Biochemist: A tryptophan on a helix of our target, serine acetyltransferase from the Terrabacteria group, touches several side chains of an 87-residue minibinder. What surrounds it?

The target sequence: MVRDYDPSVTSNLQVILTYSGLHAVWFYRLSHKLWKRKLHLAAQCISQFARVWTGVEIHPAAKIGKRLLIDHGTGVIIGETAIIGDDVVIYQGVTLGGVDNQPGRRHPRIGNKVFIGAGAAVLGAITVGDGAKVGALALVLKDVPAEHTAVGNPARFIPPKNR

The starting binder: SHEIEMEIRKTEMQIADMKRKIREGKALIAMQKMIIKNFEKASGERGNMDMEDYELLLDTLAVMQYFLRLRKAILRMLQRYLKQLKS

Predicted complex (target, then binder):
């Protein structure tokens, strides 16, 4: 994964720094466990500790499936009512956020096997369908159909090539 | 050289950022310790302690303390590197 030009110092620093996304998900699993036990203050405490350490903000109440991969992770924000399926990949600077302060679900639902490119913003109580791809820096404000690619600001949707 | 001077400035910024994160981490550890103390007090007053919750709270503190120690180790590495760059 990481190239070494100074194996003693650079290698250790690069490995530690590139694992921030793994640490963020691990901290989230702990914070979510606390949240489910109704230990909300402790859940928020460890969540804030994780944010300081990793640069990734994941609300303990978010519902995240198996095998989430956050690559590098710095600047990722995942809101309180976000729902994320299995096998999702999220790059740095991605926001899964709300557009207003309505009660109930106000953050996106992300399907299984979705890819979300660096700096993309997916906002509101919308759904990104299974297998969809969100391009870097895209602004997604509407549902993305399954297997479609969302690109641009505001995003337009490109159908999948041949089935 | 100019390249070494730029690396010095970059490293100094990394050190300052790390020191800030250590201070914030210490504050959050203190908060977790307070949460645990309040849990112990409330449990004692009720005469009933949920051991699963208690162990989870203690494990959370231990994880935070471990990661703070790791971050302090990284700071020392950066400070040593900065000294080498300036020598």
């Amino acid at each position: 994964m990481v190239r070494d030009y100074d194996p003693s110092v650079t290698s250790n620093l690069q490995v530690i720094l590139t694992y921030s996304g793994l640490h963020a998900v691990w901290f989230y699993r702990l914070s979510h466990k606390l949240w489910k036990r109704k230990l909300h203050l402790a859940a928020q405490c460890i969540s804030q500790f994780a944010r300081v350490w990793t640069g990734v903000e994941i609300h303990p109440a978010a519902k995240i499936g198996k095998r989430l991969l956050i690559d590098h992770g710095t600047g990722v924000i995942i809101g309180e009512t976000a729902i994320i399926g299995d096998d999702v990949v999220i790059y740095q600077g991605v926001t899964l956020g709300g557009v207003d302060n309505q009660p109930g679900r106000r953050h996106p639902r992300i399907g299984n096997k979705v890819f979300i490119g660096a700096g993309a913003a997916v906002l509101g109580a919308i759904t990104v369908g299974d297998g969809a791809k969100v391009g870097a820096l895209a602004l997604v404000l509407k549902d993305v159909p399954a297997e479609h690619t969302a690109v641009g600001n505001p995003a337009r949707f490109i159908p999948p090539k041949n089935r | 050289s100019h390249e070494i001077e730029m690396e010095i400035r970059k490293t100094e910024m990394q050190i300052a950022d790390m020191k800030r994160k250590i201070r914030e981490g210490k504050a959050l550890i203190a908060m977790q310790k307070m949460i645990i103390k309040n849990f112990e007090k409330a449990s004692g007053e009720r005469g009933n302690m949920d051991m699963e919750d208690y162990e989870l709270l203690l494990d959370t503190l231990a994880v935070m303390q471990y990661f703070l120690r790791l971050r302090k180790a990284i700071l020392r590495m950066l400070q040593r590197y900065l000294k080498q760059l300036k020598s």

Structural biologist: That is target Trp53, part of a largely hydrophobic helical surface against which the binder lays two helices. All structures and outcomes here are computed, and none has been measured.

Biochemist: Does p.Ile35Leu favour binding or disfavour it?

Structural biologist: The prediction disfavours it, so the starting design remains our reference, the best so far. Both side chains reach from the binder's first helix to target Leu41 and Ala42, so the contacts don't explain the loss.

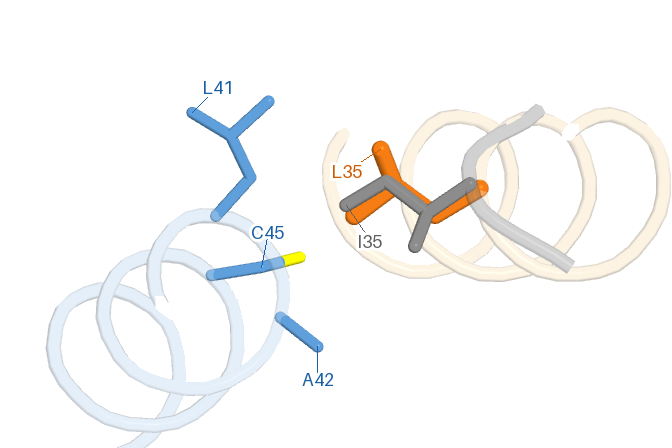
Binder p.Ile35Leu, with the old side chain gray, the new one orange, and target Leu41, Ala42 and Cys45 blue. These views use one predicted model apiece and draw its polar contacts as dashes; the text goes by what most predictions agree on, which may be fewer bonds.

Biochemist: What's the effect of p.Glu24Trp?

Structural biologist: Negative, and strongly so in the prediction. This first-helix glutamate rests against target Val52, while the mutant cannot be placed reliably. Perhaps the bulky indole doesn't fit.

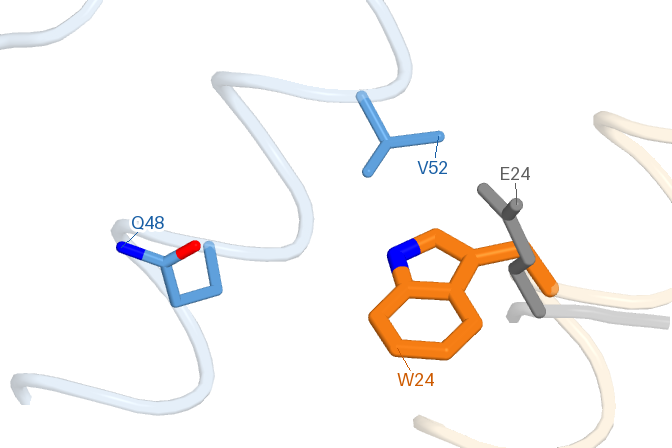
Binder p.Glu24Trp with target Gln48 and Val52.

Biochemist: If p.Leu70Met were made, would binding suffer?

Structural biologist: No, it is predicted to hold steady. The leucine, on the second helix, touches target Trp53, whereas methionine finds no lasting partner. That contact seems dispensable.

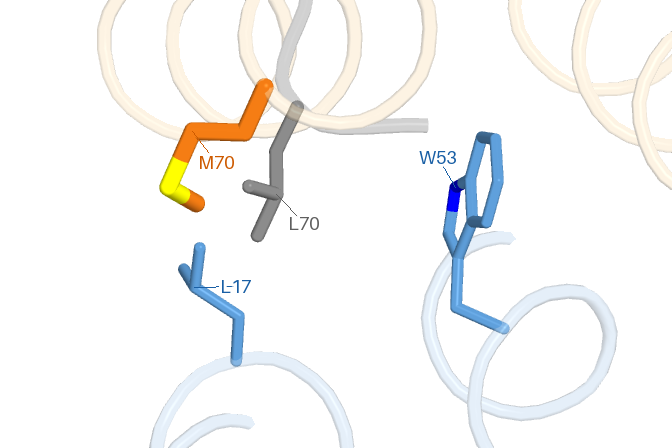
Binder p.Leu70Met with target Leu17 and Trp53.

Biochemist: How would binding shift with p.Leu57Trp?

Structural biologist: It is expected to weaken sharply. This second-helix leucine sits against target Leu39, and with tryptophan no convincing complex emerges. Space there may be limited.

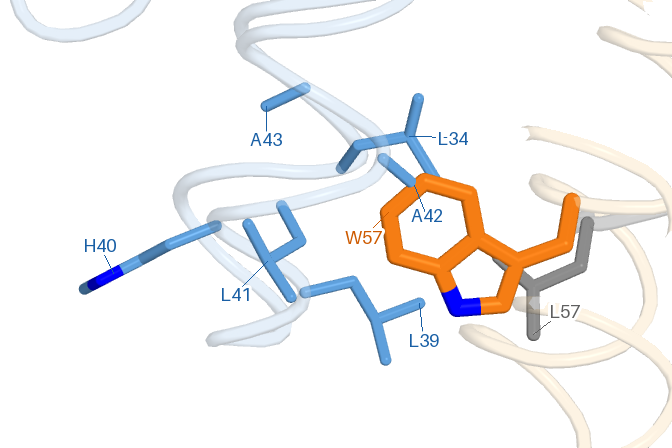
Binder p.Leu57Trp laid onto the earlier pose, with target Leu34, Leu39, His40, Leu41, Ala42 and Ala43.

Biochemist: Does p.Leu56Phe help binding or hinder it?

Structural biologist: It greatly hinders predicted binding. The leucine meets target Lys33 and Leu34 from the second helix, but the mutant's placement is uncertain. A rigid ring may be the wrong shape.

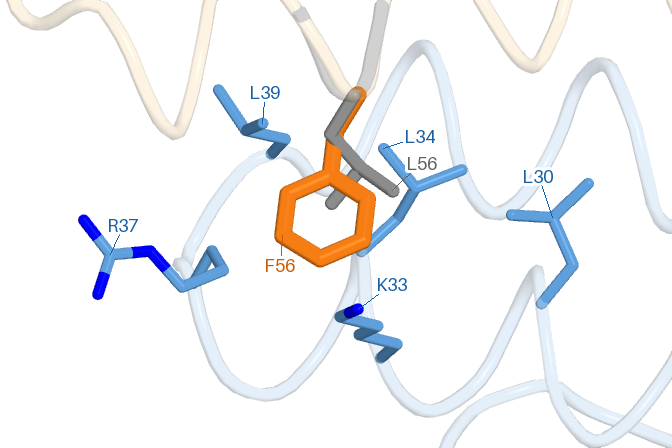
Binder p.Leu56Phe laid onto the earlier pose, with target Leu30, Lys33, Leu34, Arg37 and Leu39.

Biochemist: What's the effect of p.Lys86Arg?

Structural biologist: Neutral, as modelled. Near the binder's C-terminus, neither residue holds on to the target. Elsewhere, binder Ile74 loses contact with target Ile16, at no apparent cost.

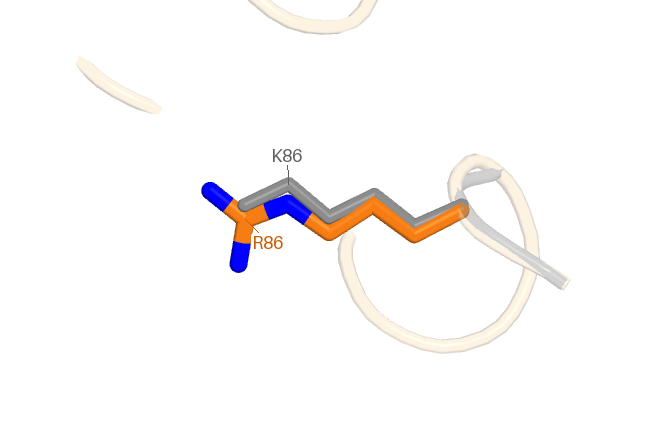
Binder p.Lys86Arg, with the old binder laid onto the new pose and no target residue close enough to draw.

Biochemist: Would binding suffer with p.Lys41Glu?

Structural biologist: No, computed binding stays about level. The charge reverses on the first helix, but neither side chain engages the target steadily.

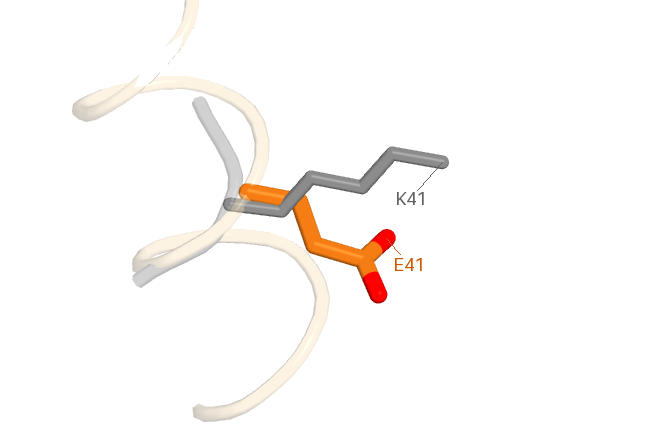
Binder p.Lys41Glu, with no target residue close enough to draw.

Biochemist: How would binding shift if the binder took on p.Leu57Phe?

Structural biologist: It is predicted to fall steeply. The reference has leucine against target Leu39, while the mutant has no dependable binding arrangement. Both aromatics tried here fare badly, suggesting too little room for a ring.

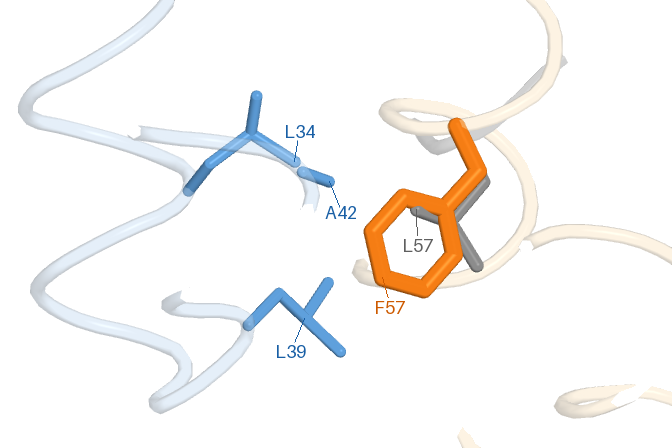
Binder p.Leu57Phe laid onto the earlier pose, with target Leu34, Leu39 and Ala42.

Biochemist: Is p.Ile35Val favourable or unfavourable?

Structural biologist: Unfavourable, by prediction. Valine, one carbon smaller, keeps target Leu41 but loses Ala42. Since leucine keeps both and still does worse, isoleucine's shape probably matters as well as its reach.

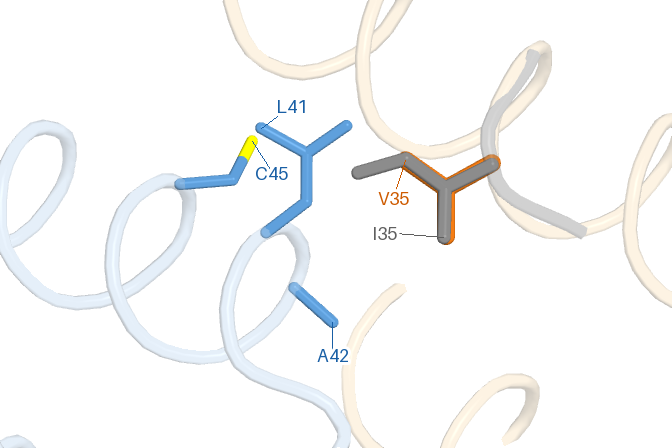
Binder p.Ile35Val with target Leu41, Ala42 and Cys45.

Biochemist: What does p.Asp59Phe do to binding?

Structural biologist: The predicted effect is positive, and this becomes the reference. Aspartate on the second helix has no stable target partner, whereas phenylalanine lies against target Trp26 and Leu30. Trading a charge for a ring beside those nonpolar side chains plausibly buries more hydrophobic surface.

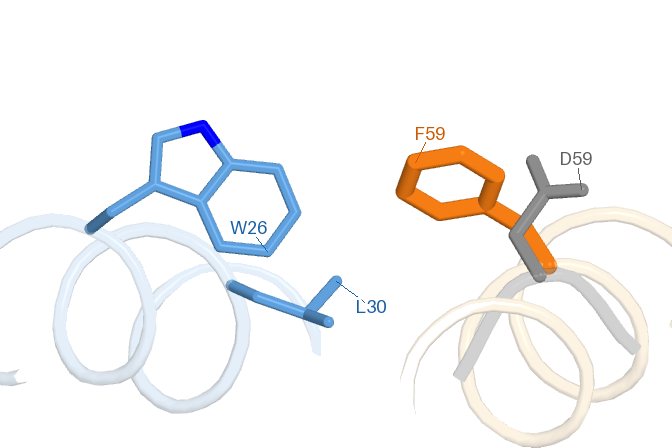
Binder p.Asp59Phe with target Trp26 and Leu30.

Biochemist: If p.Gln32Met were added, would binding suffer?

Structural biologist: No, it is expected to hold steady. The first-helix glutamine only grazes target Ala42 and Cys45, and methionine settles against both. The fuller contact brings no clear gain, so the mutation isn't kept.

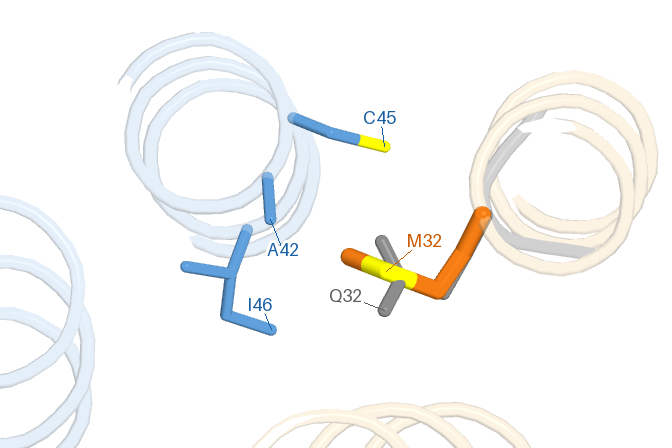
Binder p.Gln32Met with target Ala42, Cys45 and Ile46.

Biochemist: How would binding respond to p.Ile4Val?

Structural biologist: It would probably not shift, the prediction says. Near the binder's N-terminus, neither residue makes a persistent target contact.

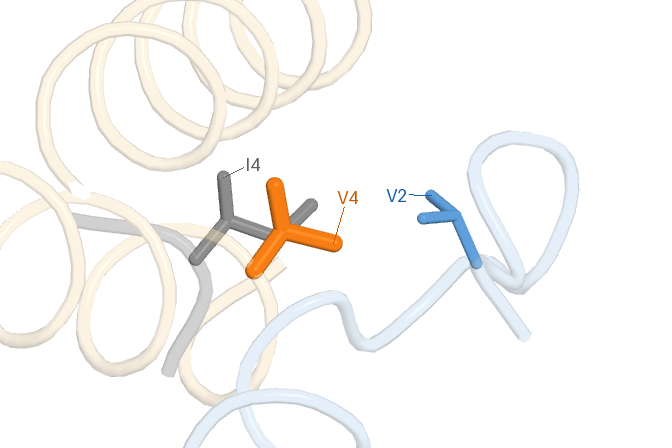
Binder p.Ile4Val with target Val2.

Biochemist: Does p.Arg71Met favour binding or disfavour it?

Structural biologist: It favours predicted binding, and joins p.Asp59Phe in the reference. This second-helix arginine leans on target Trp53, though its starting hydrogen bond to that residue's backbone is already absent before this round. Methionine touches both target Phe49 and Trp53, and a flexible, uncharged chain may suit those rings better. Binder Val63 also regains contact with target Phe27, and binder Ile74 picks up Trp53, so the benefit may extend beyond one position.

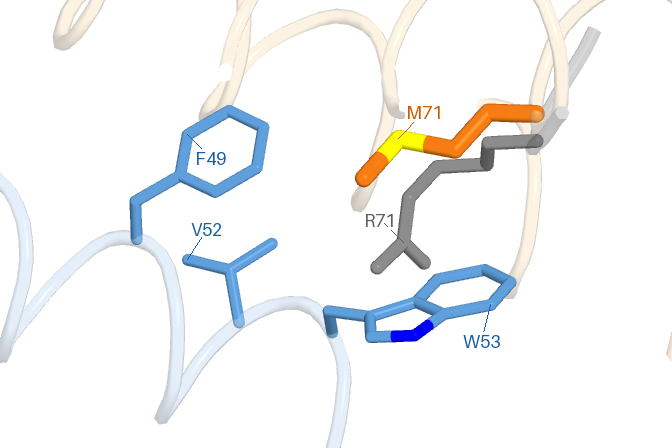
Binder p.Arg71Met with target Phe49, Val52 and Trp53.

Biochemist: What's the effect of p.Gly25Pro?

Structural biologist: Negative, as computed. Glycine just brushes target Phe49, while proline presses against Phe49 and Val52. Proline lacks the backbone amide hydrogen that helices use, so distortion of the first helix may outweigh the added contact.

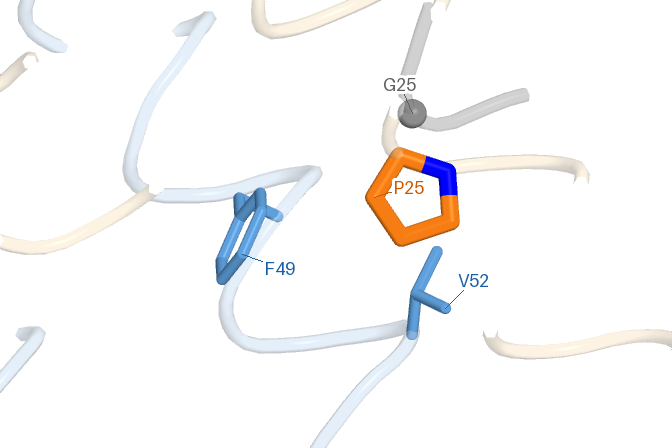
Binder p.Gly25Pro with target Phe49 and Val52.

Biochemist: Would p.Glu55Gln cost any binding?

Structural biologist: No, modelled binding is about the same. The second helix loses a charge where neither residue has a regular target contact.

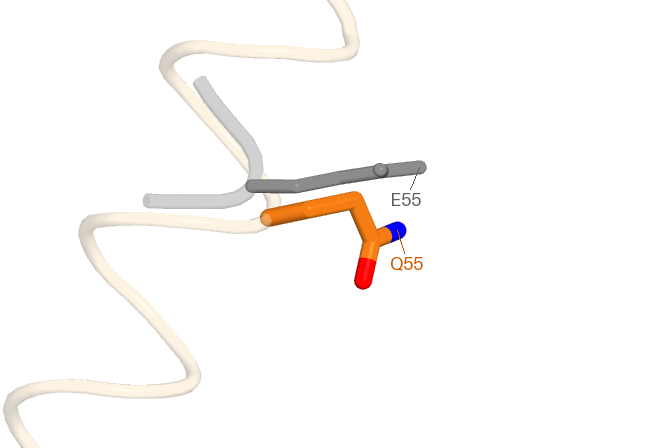
Binder p.Glu55Gln, with no target residue close enough to draw.

Biochemist: How would binding shift with p.Leu56Ile?

Structural biologist: No real shift is predicted, and the reference stands. Isoleucine preserves the contacts with target Lys33 and Leu34, while binder Thr60 regains target Leu30. This position seems to accept an aliphatic chain of leucine's size far more readily than phenylalanine.

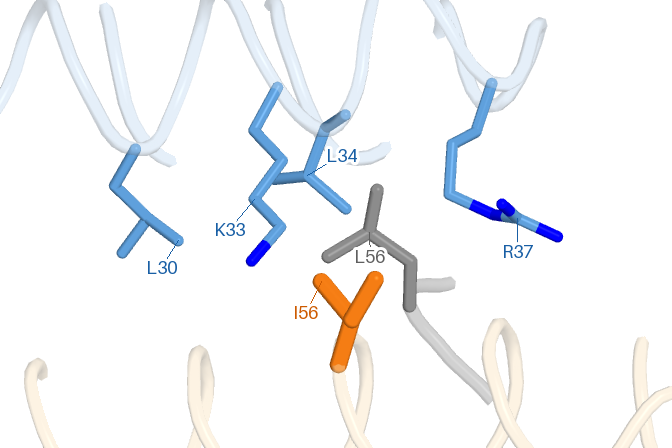
Binder p.Leu56Ile with target Leu30, Lys33, Leu34 and Arg37.

Biochemist: Does p.Leu28Phe help binding or hinder it?

Structural biologist: Neither, it seems from the prediction, so leucine stays. It contacts target Cys45, Gln48 and Phe49 from the first helix, and phenylalanine keeps those and adds Val52. There appears to be room for a ring here, but no reward.

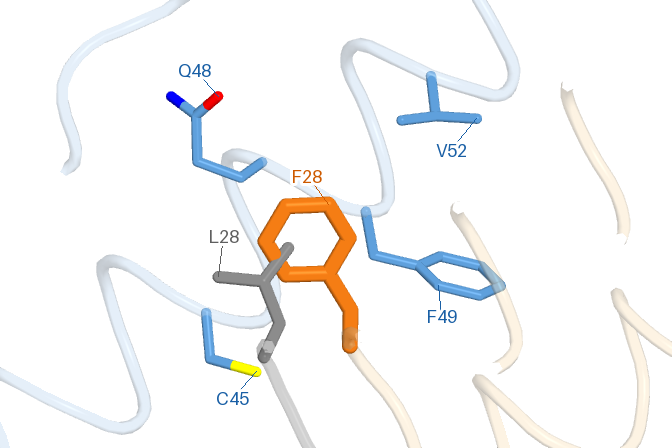
Binder p.Leu28Phe with target Cys45, Gln48, Phe49 and Val52.

Biochemist: Which design comes out best overall?

Structural biologist: The one carrying p.Asp59Phe + p.Arg71Met. Its interface is modelled with confidence, and its predicted binding is far better than the starting design's.

Its sequence: SHEIEMEIRKTEMQIADMKRKIREGKALIAMQKMIIKNFEKASGERGNMDMEDYELLLFTLAVMQYFLRLMKAILRMLQRYLKQLKS

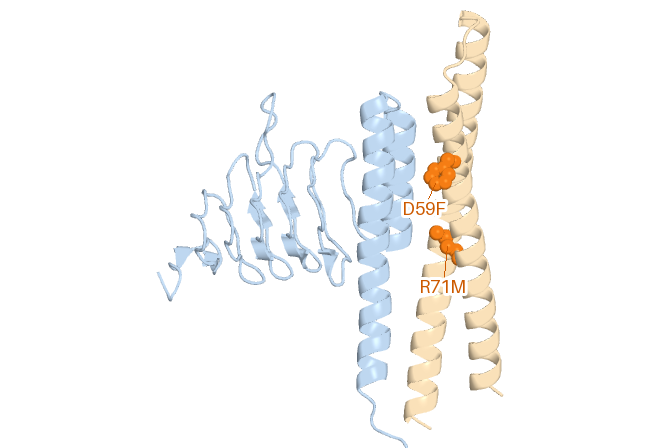
The final complex, with the target pale blue, the binder pale orange, and the side chains of p.Asp59Phe + p.Arg71Met as orange spheres.

Biochemist: So what does this target want from a binder?

Structural biologist: The predictions favour hydrophobic cover for its aromatic residues: a phenylalanine at binder position 59 for target Trp26 and neighbouring Leu30, and a methionine at 71 for target Phe49 and Trp53. Binder Val63, Met64, Phe67 and Ile74 fill out that face, while Leu28 and Ile29 reach target Phe49 from the first helix. Binder Asp50, Glu52 and Asp53 form salt bridges with target Arg37, though no round tests them.

They also favour aliphatic side chains of particular shapes: isoleucine at binder position 35, leucine or isoleucine at 56, and leucine at 57. They argue against aromatic rings at 56 and 57, tryptophan at 24 and proline at 25. Mutations away from the interface change little, and extra contact alone, as at 28 and 32, need not improve predicted binding.